# Designing a minibinder for a bacterial nucleotidyltransferase domain-containing protein

Target: MPGIFFPSSSPRFADPGRTVAELKTLSSALGERNALIERICLFGSYAEGNACARSDADVLVVLSRDRRPVRERLEEFLLAFADAPVPVDVLVCTRSELDEARKEGNRFMNRAASGIDLYRRV

Starting binder: SFLKKLLESILDGLEEAFEKGDALAIRVAQSLFRDFPKIVEENPDDEDLSEDDKKKFEDARAEFNEKFINQ

In silico complex, binder last:
């Protein structure tokens, strides 16, 4: 019995492409409601194509400006992604904060900003 | 530096959470305590965070847990 490989008659993970498409829809709606949003980026396992059923989606929100402390920014965007098809880990920064992190060679922020565009303001 | 400014913003936001004490503020603080160490771990060569800065973060987390989690 050990070592018998069962066929995939009961897939364990829904289509991750569908999850990304739903996140794009949510992000577009959010961008239409909030003019300060420049970009919403997907990174991590969903962007790298190795998400599993328990994976959270990692999202970076880039604002043109925001003088609020990090807490207030997170309050808004954690609520905004509450309807997502999977749990969402949200990071929020301004464009100038992102530029500073990238100039300093911050590996985390470079990877986050180089993911998939869920929304980009034209 | 980005990490130093991020830590300062986290500590400022936690001060407001201590004042308000509502469920959303607590959830936000928990998210910050989870995410900040991940960012630091990915940038081990960053010298902007002193041992004192790391202690401030750890002390803030302990104070938060004592006030809002361990009640």
């Amino acid at each position: 019995m050990p070592g018998i490989f069962f066929p995939s008659s009961s897939p364990r993970f829904a289509d991750p492409g569908r999850t990304v498409a739903e996140l794009k829809t949510l992000s577009s709606a959010l961008g239409e409601r909030n003019a300060l949003i420049e970009r919403i980026c997907l990174f991590g396992s969903y962007a790298e194509g190795n998400a599993c059923a328990r994976s959270d989606a990692d999202v970076l929100v880039v604002l043109s400006r925001d003088r609020r402390p990090v807490r207030e920014r997170l309050e808004e965007f954690l609520l905004a992604f509450a309807d997502a098809p999977v749990p969402v880990d949200v990071l929020v920064c301004t464009r100038s904060e992102l530029d500073e992190a990238r100039k300093e060679g911050n590996r985390f922020m470079n990877r986050a900003a180089s993911g998939i565009d869920l929304y980009r303001r034209v | 530096s980005f990490l130093k400014k991020l830590l300062e913003s986290i500590l400022d936001g936690l001060e407001e959470a201590f004042e308000k004490g509502d469920a959303l503020a607590i959830r936000v603080a928990q998210s910050l305590f989870r995410d900040f160490p991940k960012i630091v771990e990915e940038n081990p060569d960053d010298e902007d965070l002193s041992e004192d800065d790391k202690k401030k973060f750890e002390d803030a987390r302990a104070e938060f847990n004592e006030k809002f989690i361990n009640q």

All structures and outcomes here come from computation, and no affinity has been measured.

## The binder's N-terminus and flanks

Trial 1. Binder L3, in helix 1, only grazes target N106. What does the swap L3K do?

Prediction: The swap is computed to be unfavorable, and the binder can no longer be placed reliably. So faint a contact hardly explains this; perhaps leucine supports the binder's own fold.

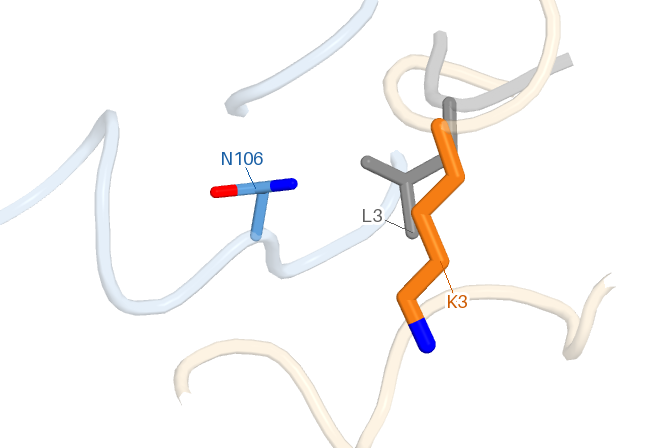
L3K near target N106, overlaid on the earlier pose, with the old side chain gray, the new one orange and target residues blue. Dashes in these pictures mark polar contacts in a single prediction; the description keeps to bonds found in a majority of the models.

Trial 2. Binder S1 brushes target E100 and E104, and binder R27 brushes target L78. How does S1Y/R27W fare?

Prediction: The pair is computed to be strongly unfavorable, leaving the binding mode uncertain. Either bulky ring might crowd the interface.

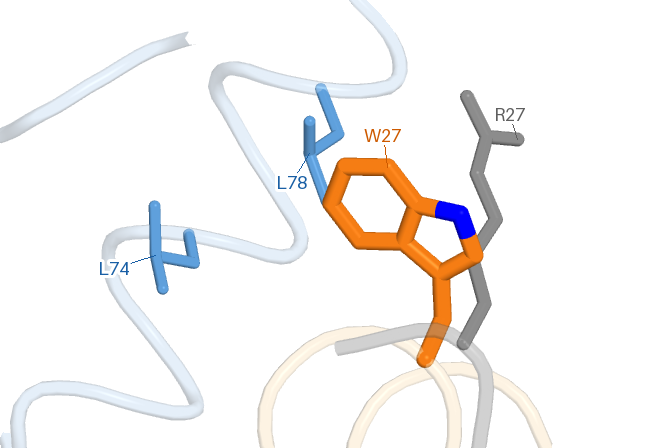
R27W near target L74 and L78, overlaid on the earlier pose.

Trial 3. Binder E16 and E42 form salt bridges with target R71 and R111, E42 also rests on target F108, and binder K20 sits near the like-charged R71. What follows from E16F/K20I/E42L?

Prediction: This set is computed to be unfavorable, and no dependable pose emerges. Replacing charge partners with hydrophobic side chains is a plausible cause, though no swap is isolated.

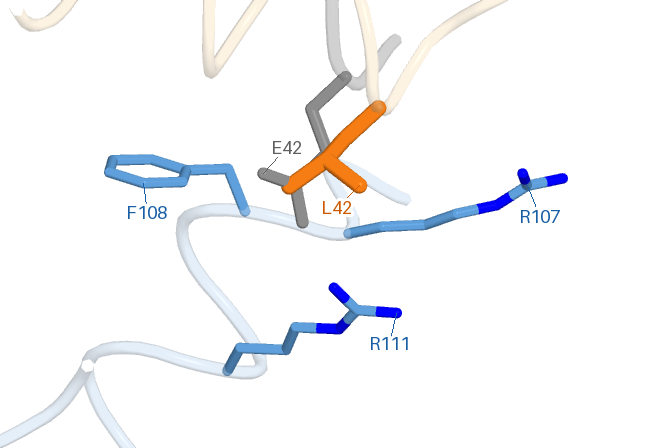
E42L with target R107, F108 and R111.

## The faces of helices 1 and 2

Trial 4. In binder helix 2, S31 has no lasting target contact and K38 just reaches target D89. What about S31V/K38R?

Prediction: Together they are computed to be strongly favorable, and the variant becomes the parent sequence, the running best on which later trials build. V31 packs against target L78 and R38 against target F108, while binder I39 gains contacts with target N106 and M109. Better coverage of hydrophobic surface probably helps, through either swap or both.

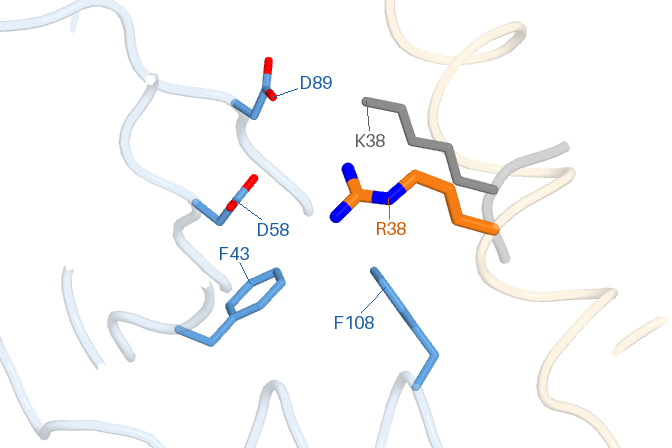
K38R with target F43, D58, D89 and F108.

Trial 5. Binder F2 nestles among target E100, A101, N106 and M109, with backbone hydrogen bonds to E100 and E104. What is the effect of F2L?

Prediction: The result is computed to be strongly unfavorable. L2 keeps only M109, and the salt bridges from binder K5 and E16 to target E100 and R71 disappear. Leucine seems too small to fill this site as the ring does.

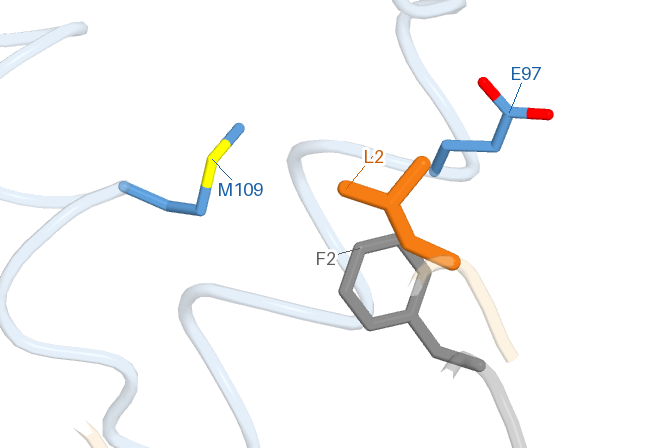
F2L with target E97 and M109, the old binder overlaid on the new pose.

Trial 6. Binder S9 now skims target V70. How does S9D compare with the parent sequence?

Prediction: S9D is computed to be strongly unfavorable. D9 presses against V70, and binder F2 loses target N106. A carboxylate against a nonpolar side chain, without a hydrogen bond to compensate, may be costly.

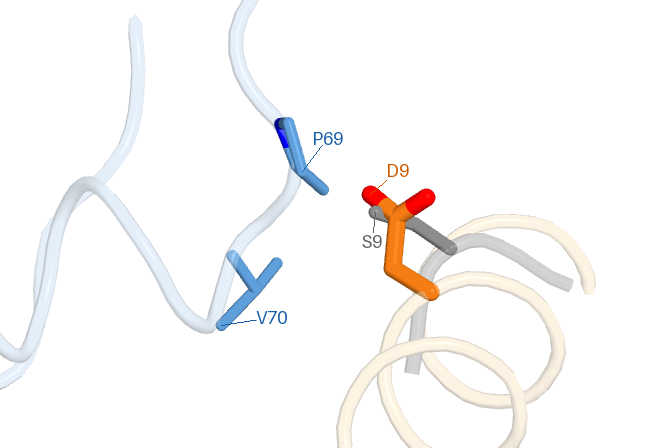
S9D with target P69 and V70.

Trial 7. Besides S9 near target V70, the binder has V28 against target R71, L74 and E75, and I39 against target F108 and M109, with a backbone hydrogen bond to N106. What does S9D/V28A/I39M do?

Prediction: The combination is computed to be favorable and becomes the parent sequence. D9 packs against target P69 and V70 and hydrogen-bonds to the V70 backbone. A28 touches L74, M39 lies on target L91 and F108, and binder L6 and A17 reach V70 and R71 respectively. Since S9D alone does badly, the other swaps may reseat the binder so that aspartate finds a partner.

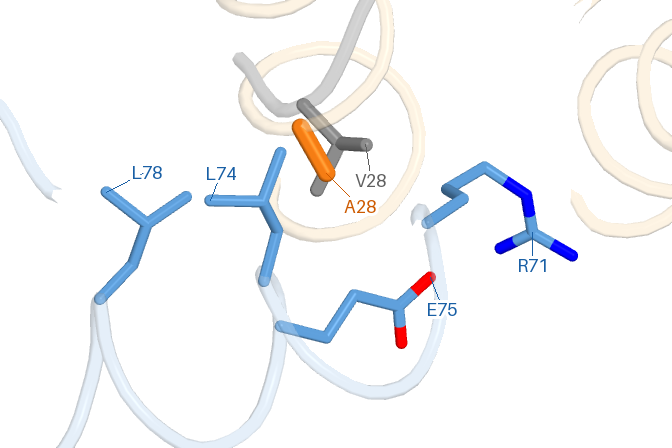
V28A with target R71, L74, E75 and L78.

Trial 8. Binder L3 still grazes target N106, while binder R34 makes a salt bridge with target D89. Where does L3E/R34N lead?

Prediction: These swaps are computed to be strongly unfavorable. E3 hydrogen-bonds to N106, but N34 has no steady partner, the binder shifts, and its F2 loses the hydrogen bond to target E104. The broken salt bridge may be responsible, or the loss of leucine, as in trial 1.

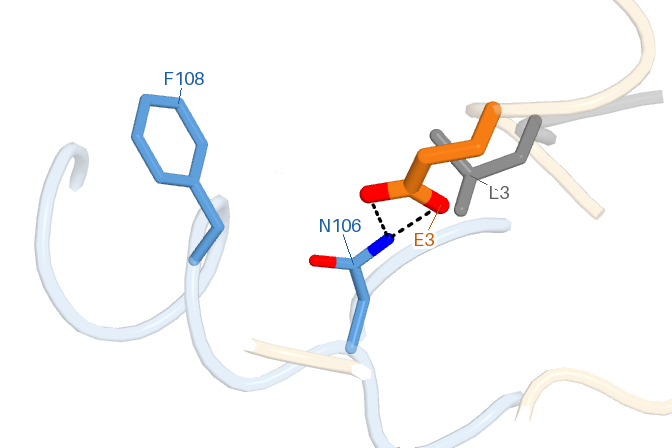
L3E with target N106 and F108.

Trial 9. In this parent sequence, binder F2 contacts target E97, A101 and M109, with a backbone hydrogen bond to E104. What does F2L do here?

Prediction: Again it is computed to be unfavorable, though less severely. L2 retains the other contacts but misses E97. Both backgrounds suggest that the ring's greater reach matters.

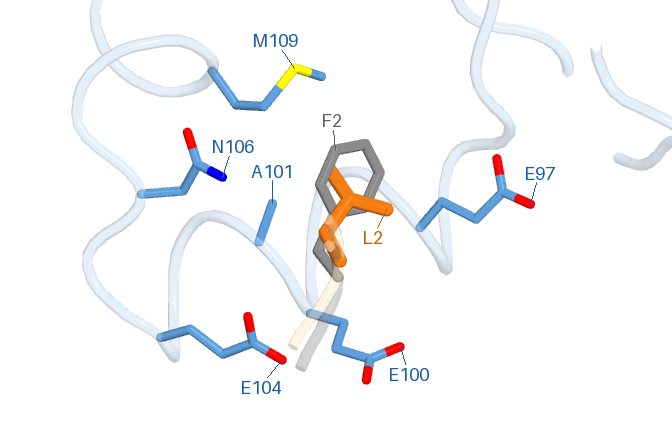
F2L with target E97, E100, A101, E104, N106 and M109.

## Around target R71 and E75

Trial 10. Binder K20, in a loop, lies near target R71 and forms a salt bridge with target E75. What comes of K20R?

Prediction: The swap is computed to be neutral and is not kept. Arginine has the same attraction to E75 and the same like-charged neighbor, so little changes.

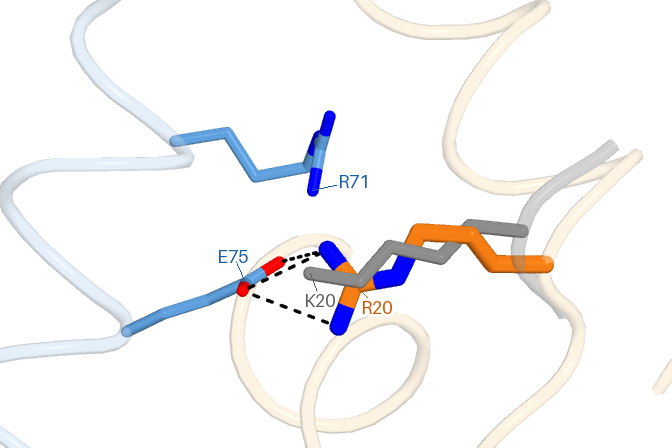
K20R with target R71 and E75.

Trial 11. In binder helix 2, A25 lightly touches target R71 and E75, and V31 now packs against target L74. How does A25H/V31N fare?

Prediction: The pair is computed to be unfavorable. H25 hydrogen-bonds to R71 and rests on E75, but N31 only brushes its neighbors, binder A17 loses R71, and binder K20 loses E75. A polar amide probably suits the target's leucines poorly, although histidine may share the blame.

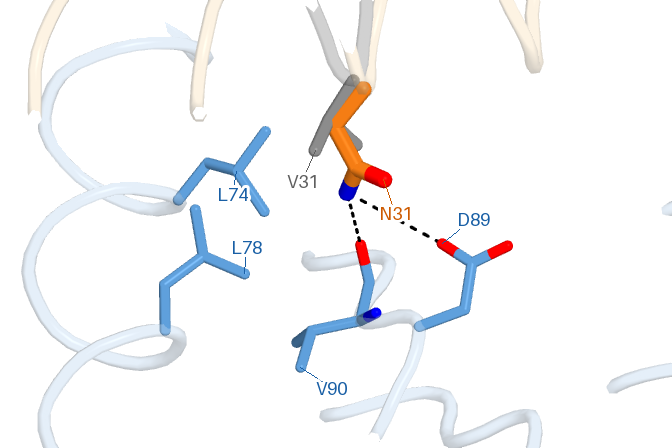
V31N with target L74, L78, D89 and V90.

Trial 12. Binder A25 borders target R71 and E75, while binder N43, in the loop after helix 2, hydrogen-bonds to target N106 and the R107 backbone. What about A25W/N43H?

Prediction: This variant is computed to be strongly unfavorable. W25 lies against R71, and the salt bridge from binder K20 to E75 breaks. H43 still touches N106 but trades asparagine's hydrogen bonds for one to the target E104 backbone. Crowding at 25 or a poorer loop fit at 43 could explain the drop.

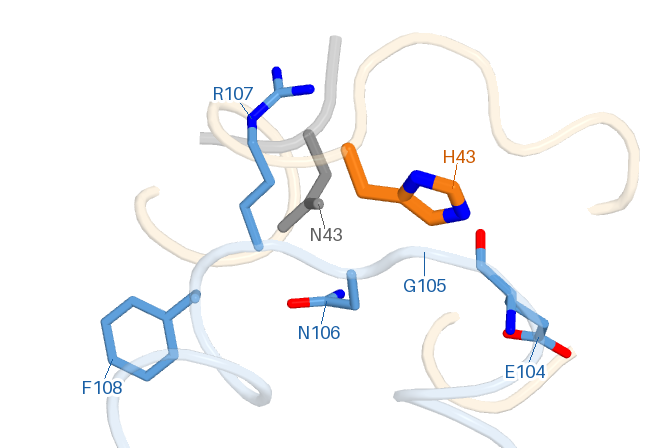
N43H with target residues E104 through F108.

Trial 13. Binder A17, in helix 1, rests against target R71. What is the effect of A17L?

Prediction: A17L is computed to be favorable and joins the parent sequence. L17 also contacts R71, and probably covers more of the arginine's nonpolar stem. Binder K20 leaves both R71 and E75, so its salt bridge appears dispensable.

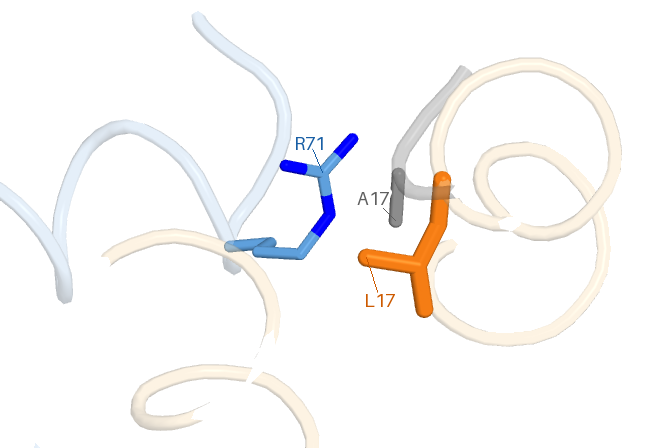
A17L with target R71.

## The charged rim

Trial 14. Binder K5 lies against target E100 in a salt bridge, and binder K20 now has no stable target contact. What does K5R/K20R do?

Prediction: No real change is computed, and the parent sequence stays. R5 reproduces lysine's contacts and R20 finds no partner, suggesting that either positive residue serves at 5.

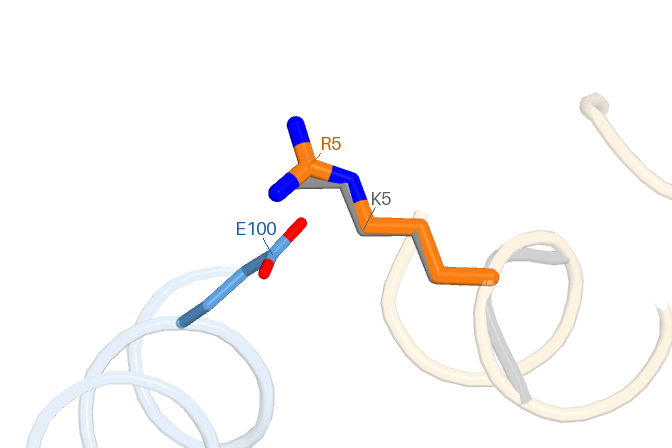
K5R with target E100.

Trial 15. With binder K20 still away from the target, how does K20R fare alone?

Prediction: It too is computed to be neutral and is set aside. R20 remains clear of the target, presumably facing solvent.

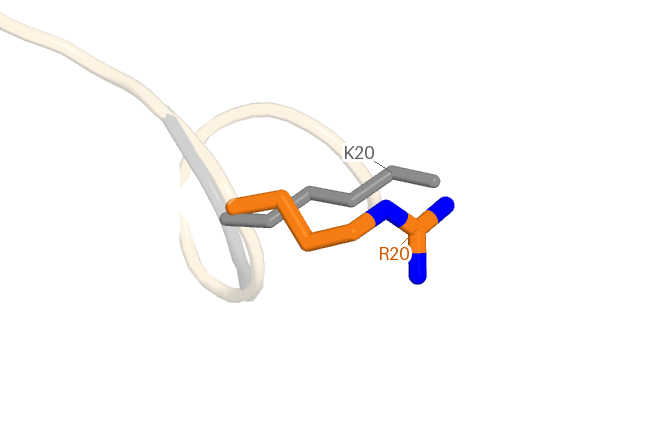
K20R, with no target residue near enough to show.

Trial 16. Binder R34 pairs with target D89, while binder K56 in helix 3 and the terminal Q71 make no sustained target contact. What follows from R34K/K56R/Q71N?

Prediction: The set is computed to make little difference and is not adopted. K34 preserves the salt bridge, and the other two stay off the interface. Alongside trial 8, this suggests that positive charge is what counts at 34.

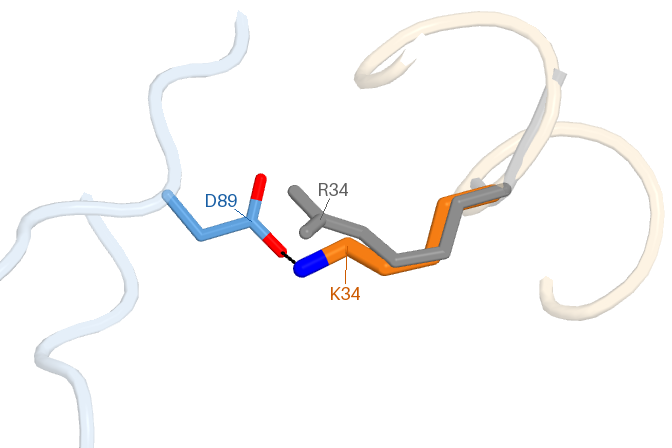
R34K with target D89.

Trial 17. Binder K5 pairs with target E100, binder D35 touches target L91 near the like-charged D89, and binder N65 is off the interface. What about K5R/D35T/N65E?

Prediction: The outcome is computed to be neutral, so the parent sequence stands. R5 bridges target E100 and E104, T35 contacts target F108, and E65 has no target partner. Binder R38 trades its current salt bridge to target D89 for one to D58, near the like-charged R111. Gains and losses may cancel.

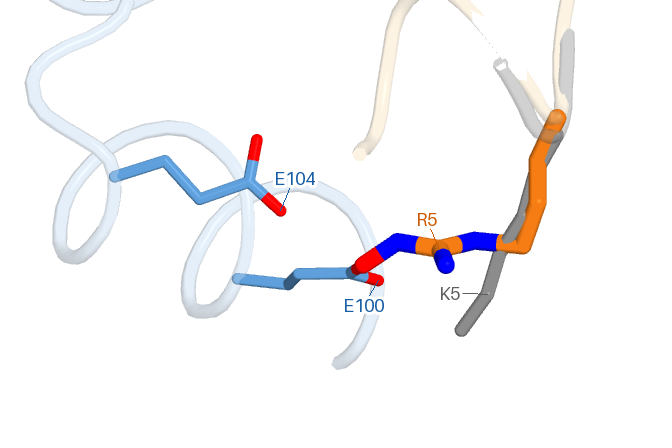
K5R with target E100 and E104.

## What the target wants from a binder

The best design comes from trial 13 and carries S9D/A17L/V28A/S31V/K38R/I39M. It is computed to be strongly favorable relative to the start, with a confidently modelled interface.

Final binder: SFLKKLLEDILDGLEELFEKGDALAIRAAQVLFRDFPRMVEENPDDEDLSEDDKKKFEDARAEFNEKFINQ

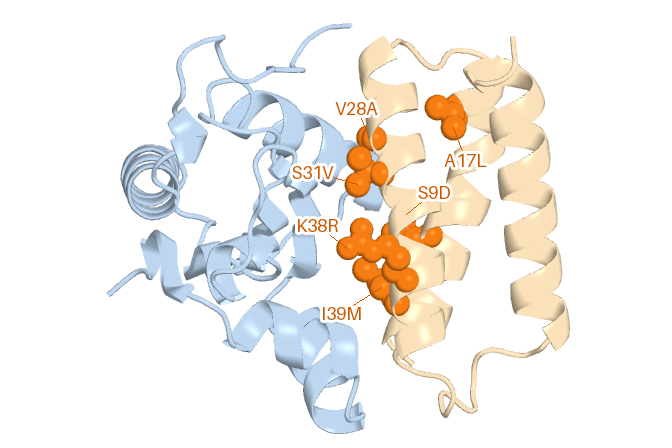
The final complex, with the target pale blue, the binder pale orange and side chains that differ from the start as orange spheres.

The predictions favor an aromatic F2 against target E97, A101 and M109, and leucine at binder 17 against target R71; single swaps support both. The favored design also covers target V70, L74 and L79 with binder L6, L24, A28, V31 and L32, and target L91 and F108 with binder M39, though these positions are not tested individually.

Around this core, the predictions favor positive residues at binder 5 and 34, facing target E100 and D89, with lysine and arginine about equal. The best design also has R38 near target D89, E42 paired with target R111, and N43 bonded to the target's N106–R107 loop. Binder D9 fits only alongside V28A/I39M, where it reaches the target V70 backbone. Lysine or arginine at binder 20 makes little difference.

The predictions argue against leucine at binder 2 and a charge at 3. On weaker evidence from combined swaps, they also discourage large rings at 1, 25 and 27, asparagine at 31 or 34, histidine at 43, and hydrophobic replacement of the charges at 16, 20 and 42 together.